A binder for this site has to cover exposed nonpolar side chains on several helices without leaving the charged and polar groups between them buried and unpaired. The target is a sigma-70 family RNA polymerase sigma factor from Owenweeksia hongkongensis, possibly just one domain of it. All structures and binding effects described here are computed, not measured.

Target sequence: MANSYSSKNAQEARVIISGVQSGDRQQFEMLYDNYAPLLLGVISRVVEDERLAAEVLKDTFIKIRKDMIDGHCSADNLCTWMLSTARNLSLKVVGDRKLDQQLEETAGALELVLQRGYTVAQASEKLGMSEKEICQALHAELTTKWSQKG

The starting design is a three-helix minibinder of 63 residues: MTEKEQIKIMGPIAVILLDLRQSDKEKLKKYLDAFEEKLEKNPNPLFKPFKEFVRELIKELEK

Computed backbone of the complex, before any changes:
Amino acid sequence: MANSYSSKNAQEARVIISGVQSGDRQQFEMLYDNYAPLLLGVISRVVEDERLAAEVLKDTFIKIRKDMIDGHCSADNLCTWMLSTARNLSLKVVGDRKLDQQLEETAGALELVLQRGYTVAQASEKLGMSEKEICQALHAELTTKWSQKG
Amino acid sequence: MTEKEQIKIMGPIAVILLDLRQSDKEKLKKYLDAFEEKLEKNPNPLFKPFKEFVRELIKELEK
């Protein structure tokens, strides 16, 4: 029953990619306007300095545009690819992803994953919680925050 | 919640989903299935890119 959903996403992505490849500035500007807030949110999780985060956002869009022109992206996962690009560039900029050792016993699963950039596996190892327990905590938090619009 | 606060929440959530994509696709699917229902009911246009991201992940997992 949800088969047309995926097809519409890919068709819209193909229009965006084609427009960027043909030099359509308006198409790229629309992409920026639609995605910049989400990409900045991803970047800001890793890069706390707002000025540096803005520079990373700019660099992210430069790389996205170049990769679209070069054919290094797919319409099937355009959004996922852009978010991954932003995260990867953020990690390179901070230079040091070493975890703050002195906060391990006071940090919960959600803080480690949401604020410190830990993977679920890393948080599981550090906290002695199963990955299932960490995912259940994340699920509960996402459900709660999503229903609490404010 | 303000627009800035909503954007700040979506970013960390996206990072979690990207991480699960690489580490545990079964758990990713469980989250996406429950998350998609609530997300699709939210009319706020600021969530459109995040909705597209979630839809992509669901398609990737379903084949």

Edits always refer to the binder. Each design is compared with the baseline, the best design up to that point.

## Design 1: Val15Asp

Against the starting baseline, Val15Asp is predicted to bind about equally well. Val15, in helix 1, rests against target Val42 and Arg87. Aspartate gives up Val42 but forms salt bridges with target Arg45 and Arg87, and the binder shifts. The cost of stripping water from the carboxylate may cancel what the ion pairs earn. Valine stays.

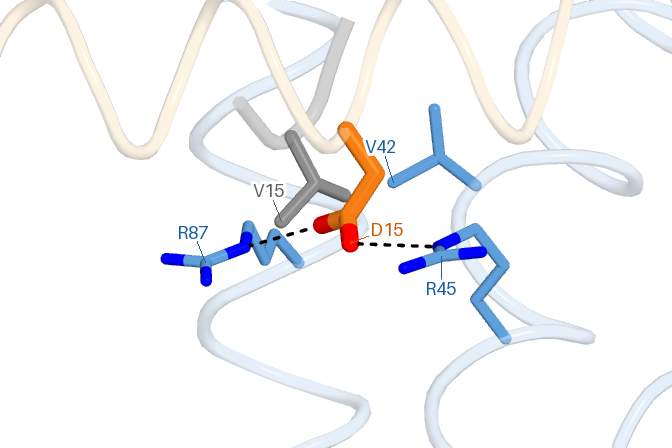
Val15Asp near target Val42, Arg45 and Arg87, with the old side chain in gray, the new one in orange and target residues in blue. Only one of the repeated predictions is pictured each time, with dashes for its possible hydrogen bonds; the description keeps to bonds found in a majority of the models.

## Design 2: Gly11Ala

Here is what Gly11Ala does: it raises predicted affinity. Glycine in helix 1 only grazes target Leu38, Gly41 and Val42, whereas alanine settles against Gly41 and Val42. Its methyl group probably fills the hollow left by the target's glycine, and alanine also favors a helix more than glycine does. This becomes the baseline.

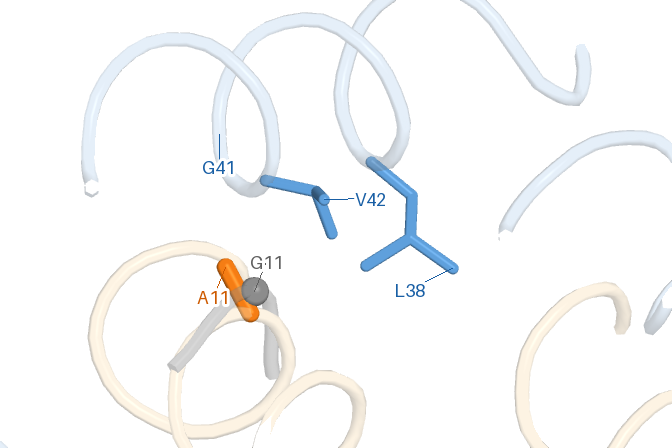
Gly11Ala beside target Leu38, Gly41 and Val42.

## Design 3: Pro49Ser

With Pro49Ser in place, the binder is expected to hold the target more loosely. Both residues touch target Tyr35 from helix 3, but the binder shifts and loses distant contacts with target Leu114 and Cys135. Proline's rigid ring may help set the docking angle. The edit is dropped.

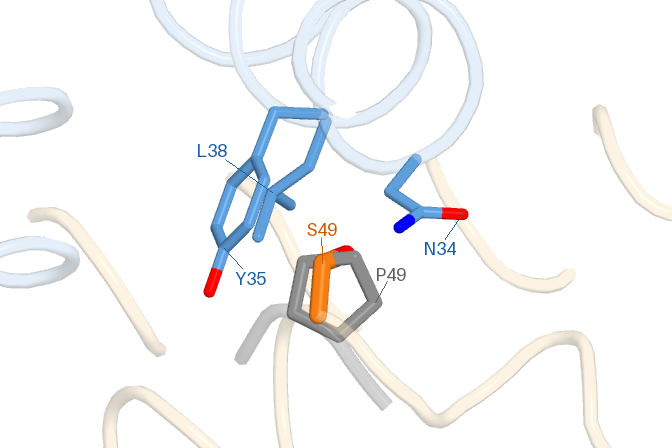
Pro49Ser beside target Asn34, Tyr35 and Leu38.

## Design 4: Pro12Ala

Compared with the baseline, Pro12Ala is predicted to bind better. Proline lies against target Arg45 and Leu114, which alanine hardly reaches, so contacts do not explain the gain. Proline lacks the amide hydrogen needed for helical hydrogen bonding, and removing it plausibly relaxes helix 1. Ala12 is carried forward.

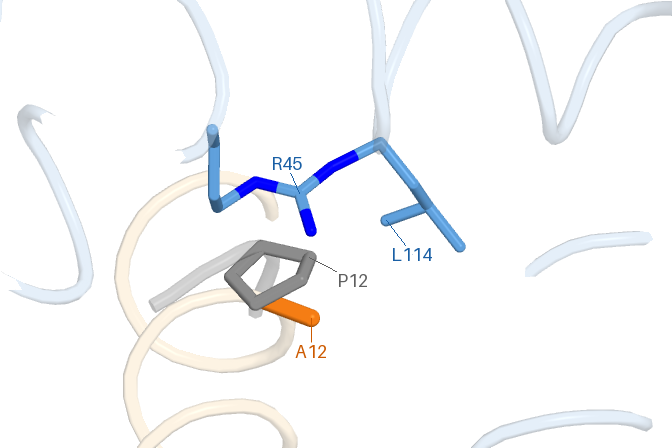
Pro12Ala near target Arg45 and Leu114.

## Design 5: Asp19Glu, Tyr31Gln, Phe47Gln

Together, Asp19Glu, Tyr31Gln and Phe47Gln raise computed affinity. In helix 1, the longer Glu19 keeps the salt bridge to target Arg87, adds contact with Thr119 and hydrogen-bonds to the backbone of Val120. In helix 2, Tyr31 lay against target Cys135 and His139, bonding to the Cys135 backbone; Gln31 instead hydrogen-bonds to His139 and Thr143 and touches Leu142. In helix 3, Gln47 gives up phenylalanine's contact with target Trp146.

The new hydrogen bonds may outweigh the lost aromatic contacts, but no single edit can be credited. All three enter the baseline.

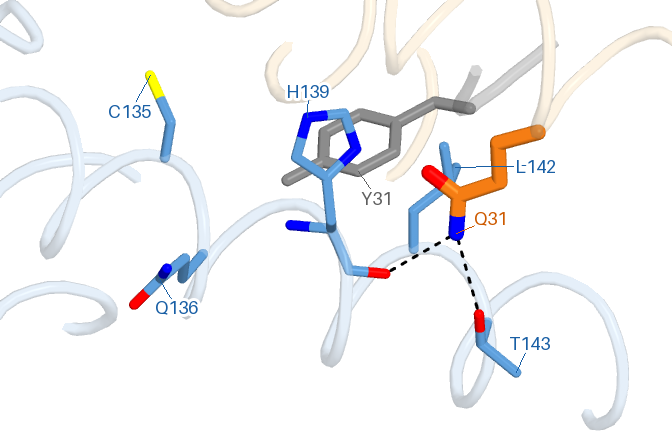
Tyr31Gln among target Cys135, Gln136, His139, Leu142 and Thr143.

## Design 6: Asp24Tyr

Once Asp24Tyr is made, modelled binding becomes much weaker. This loop aspartate touches target Cys135 and hydrogen-bonds to His139. Tyrosine spreads over Cys135, Gln136 and His139 but loses that bond, and helix 1 loses contacts with target Pro37 and Lys149. Extra bulk seems a poor substitute for a well-placed polar partner. Asp24 stays.

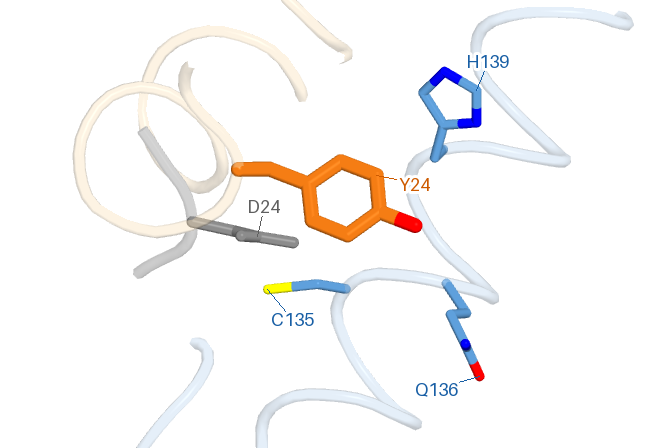
Asp24Tyr against target Cys135, Gln136 and His139.

## Design 7: Ala11Leu, Leu20Lys, Pro49Leu

Relative to the baseline, Ala11Leu with Leu20Lys and Pro49Leu is predicted to be far worse. No reliable bound structure emerges, so only the old contacts can guide us. Leucine may be too large for Ala11's space against target Gly41 and Val42. Lysine puts a charge where Leu20 met target Cys135, Leu138 and His139, and the proline beside target Asn34 and Tyr35 is gone. Any of these could be responsible, and none is kept.

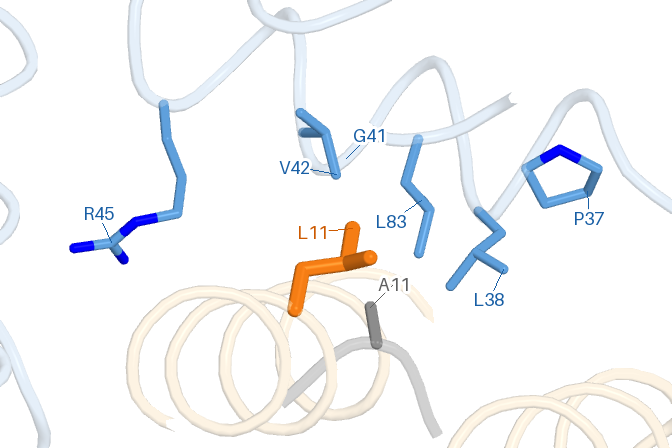
Ala11Leu with target Pro37, Leu38, Gly41, Val42, Arg45 and Leu83.

## Design 8: Ala11Gly, Leu18Phe, Glu52Asp

The combination of Ala11Gly, Leu18Phe and Glu52Asp lowers predicted affinity. Gly11 loses the close fit against target Gly41 and Val42. In helix 1, Phe18 meets target Thr80 and Ser84 instead of leucine's partners, Leu83 and Arg87. In helix 3, Asp52 keeps the hydrogen bond to target Tyr35 and remains near the like-charged Glu12. Design 2 makes the glycine a suspect, though the others may contribute. The baseline stands.

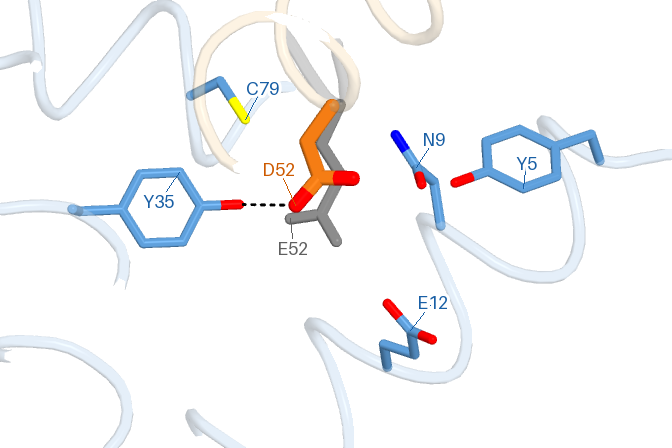
Glu52Asp with target Tyr5, Asn9, Glu12, Tyr35 and Cys79.

## Design 9: Leu28Ile, Phe50Ala, Glu56Ser

Carrying Leu28Ile, Phe50Ala and Glu56Ser, the binder is expected to bind far more loosely, and it cannot be placed with confidence. Leu28, in helix 2, made little contact. Phe50, in helix 3, covered target Trp146 and Lys149, while Glu56 hydrogen-bonded to the backbone of target Leu78, Cys79 and Thr80. A carboxylate suits the free amide groups at the start of a helix, and serine is probably too short to reach them. The effects cannot be separated, and all three edits are discarded.

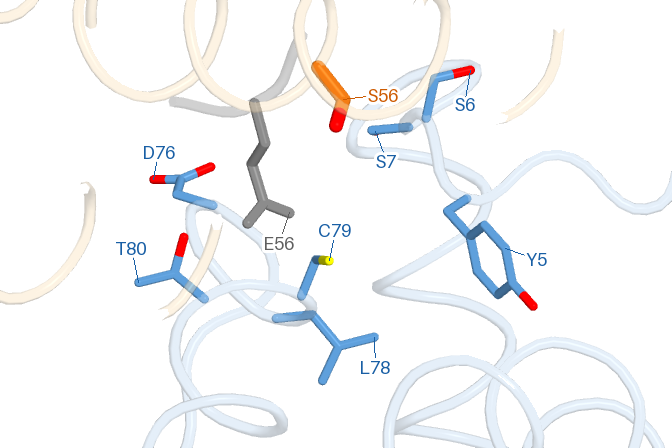
Glu56Ser near target Asp76, Leu78, Cys79 and Thr80.

## Design 10: Ala11Gly, Ile16Val, Leu20Gln

Set against the baseline, Ala11Gly with Ile16Val and Leu20Gln gives far worse computed binding. Gly11 again only skims the target. Val16 keeps target Leu138 and Leu142 but loses isoleucine's reach to Leu114 and Glu141. Gln20 keeps Cys135 but loses Leu138 and His139. Each edit removes nonpolar surface from helix 1, so the losses probably add up. None is retained.

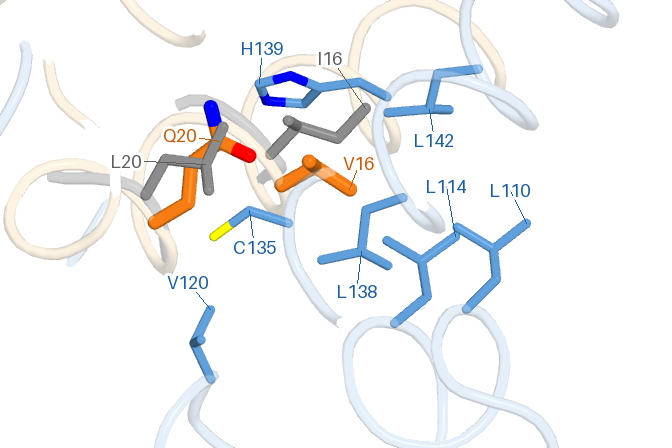
Ile16Val and Leu20Gln facing target Leu114, Cys135, Leu138, His139 and Leu142.

## Design 11: Ser23Gln

Ser23Gln leaves predicted affinity about unchanged. At the end of helix 1, serine touches target Val120. Glutamine keeps that contact, reaches Cys135 and hydrogen-bonds to Glu131. A bond at the edge of an interface competes with water, which may be why it earns so little. Ser23 stays.

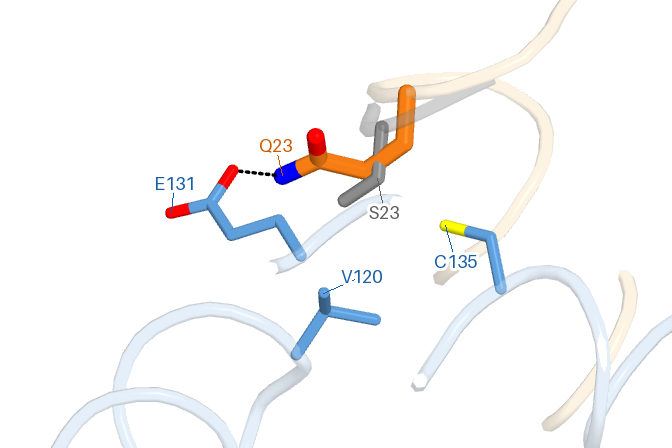
Ser23Gln near target Val120, Glu131 and Cys135.

## Design 12: Leu18Val

Once Leu18Val is introduced, the modelled complex is much weaker. Leucine reaches target Leu83 and Arg87, whereas the shorter valine only brushes Ser84, and binder Arg21 loses target Thr80. Phenylalanine also missed leucine's partners in design 8, suggesting that shape matters here as well as hydrophobicity. Leu18 stays.

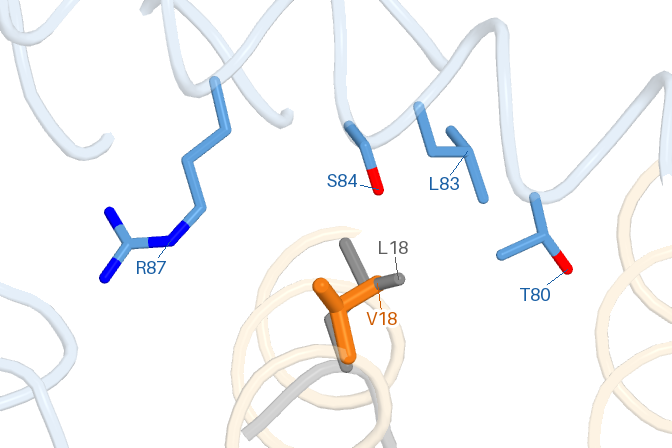
Leu18Val beside target Thr80, Leu83, Ser84 and Arg87.

## Design 13: Ala11Glu, Phe53Leu, Arg55Gln

Next to the baseline, Ala11Glu with Phe53Leu and Arg55Gln is predicted to be far worse, with no dependable binding geometry. Glutamate brings bulk and charge to the tight spot by target Gly41 and Val42. In helix 3, leucine replaces the ring that covered target Cys79, Thr80 and Leu83, and glutamine replaces the arginine lying along target Tyr5. The cause is unresolved, and the set is dropped.

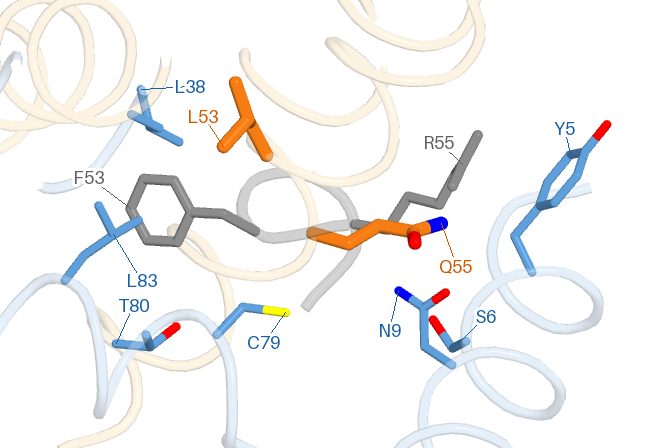
Phe53Leu and Arg55Gln, laid onto the baseline's pose, near target Tyr5, Cys79, Thr80 and Leu83.

## Design 14: Ala12Leu

Ala12Leu keeps computed affinity about where it is. Alanine now touches target Arg45, and leucine adds Lys145. Contact with these flexible, charged side chains probably buys little. The result fits the idea that position 12 mainly needs a residue that favors a helix. Ala12 stays.

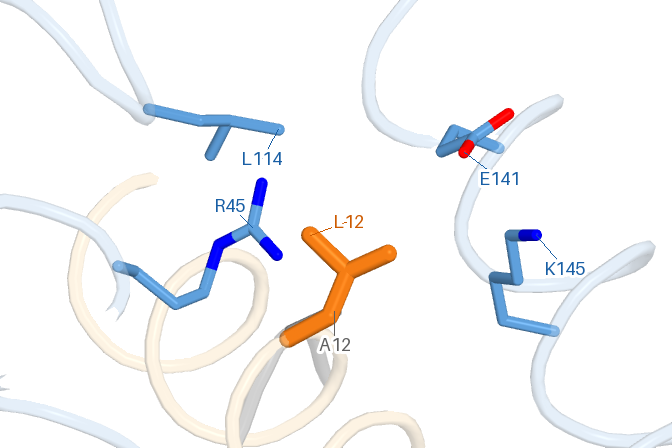
Ala12Leu near target Arg45, Leu114, Glu141 and Lys145.

## Design 15: Lys8Arg, Phe50Leu, Val54Leu

With Lys8Arg, Phe50Leu and Val54Leu installed, binding is expected to be far looser, and no trustworthy arrangement is found. Lys8, in helix 1, scarcely met target Arg45. Phe50 and Val54 both pressed on target Trp146 from helix 3, so changing their shapes may spoil the fit around its ring, although neither is tested alone. The baseline is unchanged.

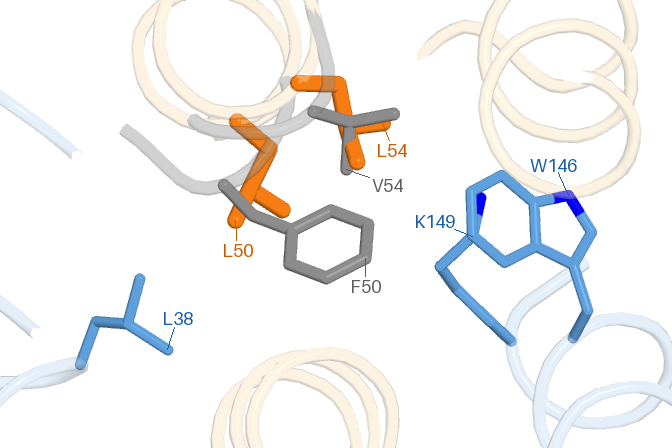
Phe50Leu and Val54Leu, laid onto the baseline's pose, with target Leu38, Trp146 and Lys149.

## Design 16: Ile16Met, Glu19Asp, Gln31Gly

Versus the baseline, Ile16Met with Glu19Asp and Gln31Gly is predicted to be far worse, and the binder's position is uncertain. Flexible methionine replaces the branched side chain among target Leu114, Leu138 and Leu142. Aspartate shortens the reach toward target Val120, though earlier baselines tolerated it. Glycine cannot supply glutamine's side-chain bonds to target His139 and Thr143 and may loosen helix 2. Blame cannot be assigned, and none is kept.

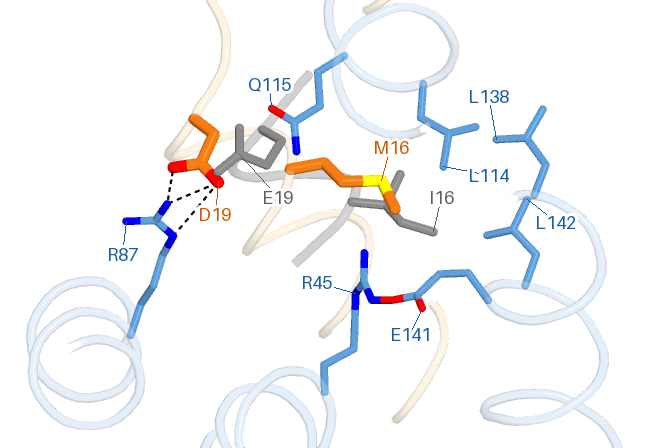
Glu19Asp and Ile16Met near target Arg87, Leu114, Leu138, Glu141 and Leu142.

## Design 17: Val15Glu

Val15Glu sharply lowers predicted affinity, leaving no credible bound model. Valine now sits against target Arg87 and Leu114. Aspartate was tolerated here in the starting design, so charge alone is an unlikely explanation. Glutamate may be too long, or may compete with binder Glu19 for target Arg87. Valine stays.

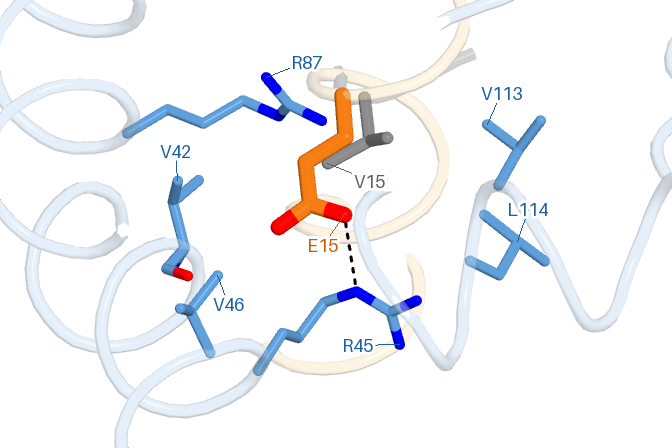
Val15Glu among target Val42, Arg45, Arg87 and Leu114.

## Design 18: Val15Asn

Once Val15Asn is in place, the binder is expected to bind about as before. Asparagine trades valine's nonpolar contacts for hydrogen bonds to target Arg87 and the backbone of Val42. As with aspartate, a short polar side chain seems to break even when it finds partners. The edit is not carried forward.

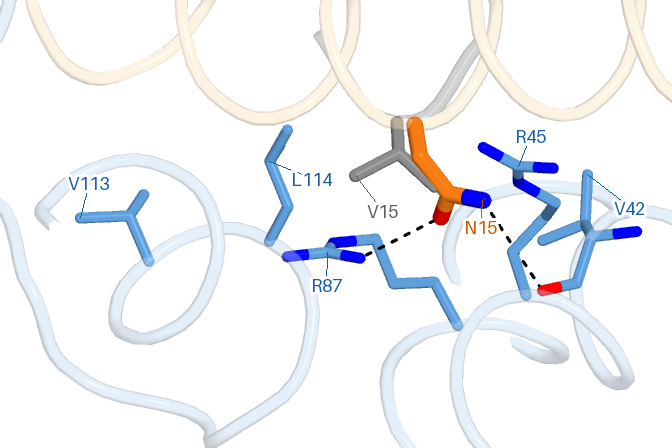
Val15Asn among target Val42, Arg45, Arg87 and Leu114.

## What this target wants

The best design overall is design 5, which carries Gly11Ala, Pro12Ala, Asp19Glu, Tyr31Gln and Phe47Gln. It is predicted to bind far better than the starting design, with a confidently modelled interface.

Final sequence: MTEKEQIKIMAAIAVILLELRQSDKEKLKKQLDAFEEKLEKNPNPLQKPFKEFVRELIKELEK

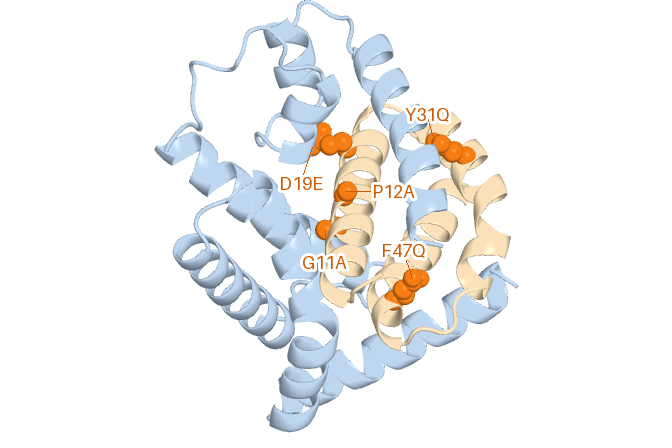
The final complex, with the target in pale blue, the binder in pale orange and side chains that differ from the start as orange spheres.

The predictions favor a regular helix 1 with closely fitted side chains: alanine at 11 against target Gly41 and Val42, a helix former at 12, a short residue at 15, and leucine at 18 against target Leu83 and Arg87. They also favor Pro49 beside target Tyr35 and Asp24 bonded to target His139.

Other preferences rest on combined edits and are less certain. Binder Ile16 and Leu20 cover the patch around target Leu138, Phe50 and Val54 meet target Trp146, and Phe53 covers target Cys79 and Leu83. Among the polar anchors, Glu19 pairs with target Arg87, Gln31 with target His139 and Thr143, and Glu56 with the target backbone from Leu78 to Thr80.

The predictions argue against glycine at 11, proline at 12, glutamate at 15, valine at 18, tyrosine at 24 and serine at 49, and more tentatively against bulk at 11 or trimming the nonpolar anchors. Extra contacts from positions 12 and 23 bring no clear predicted gain.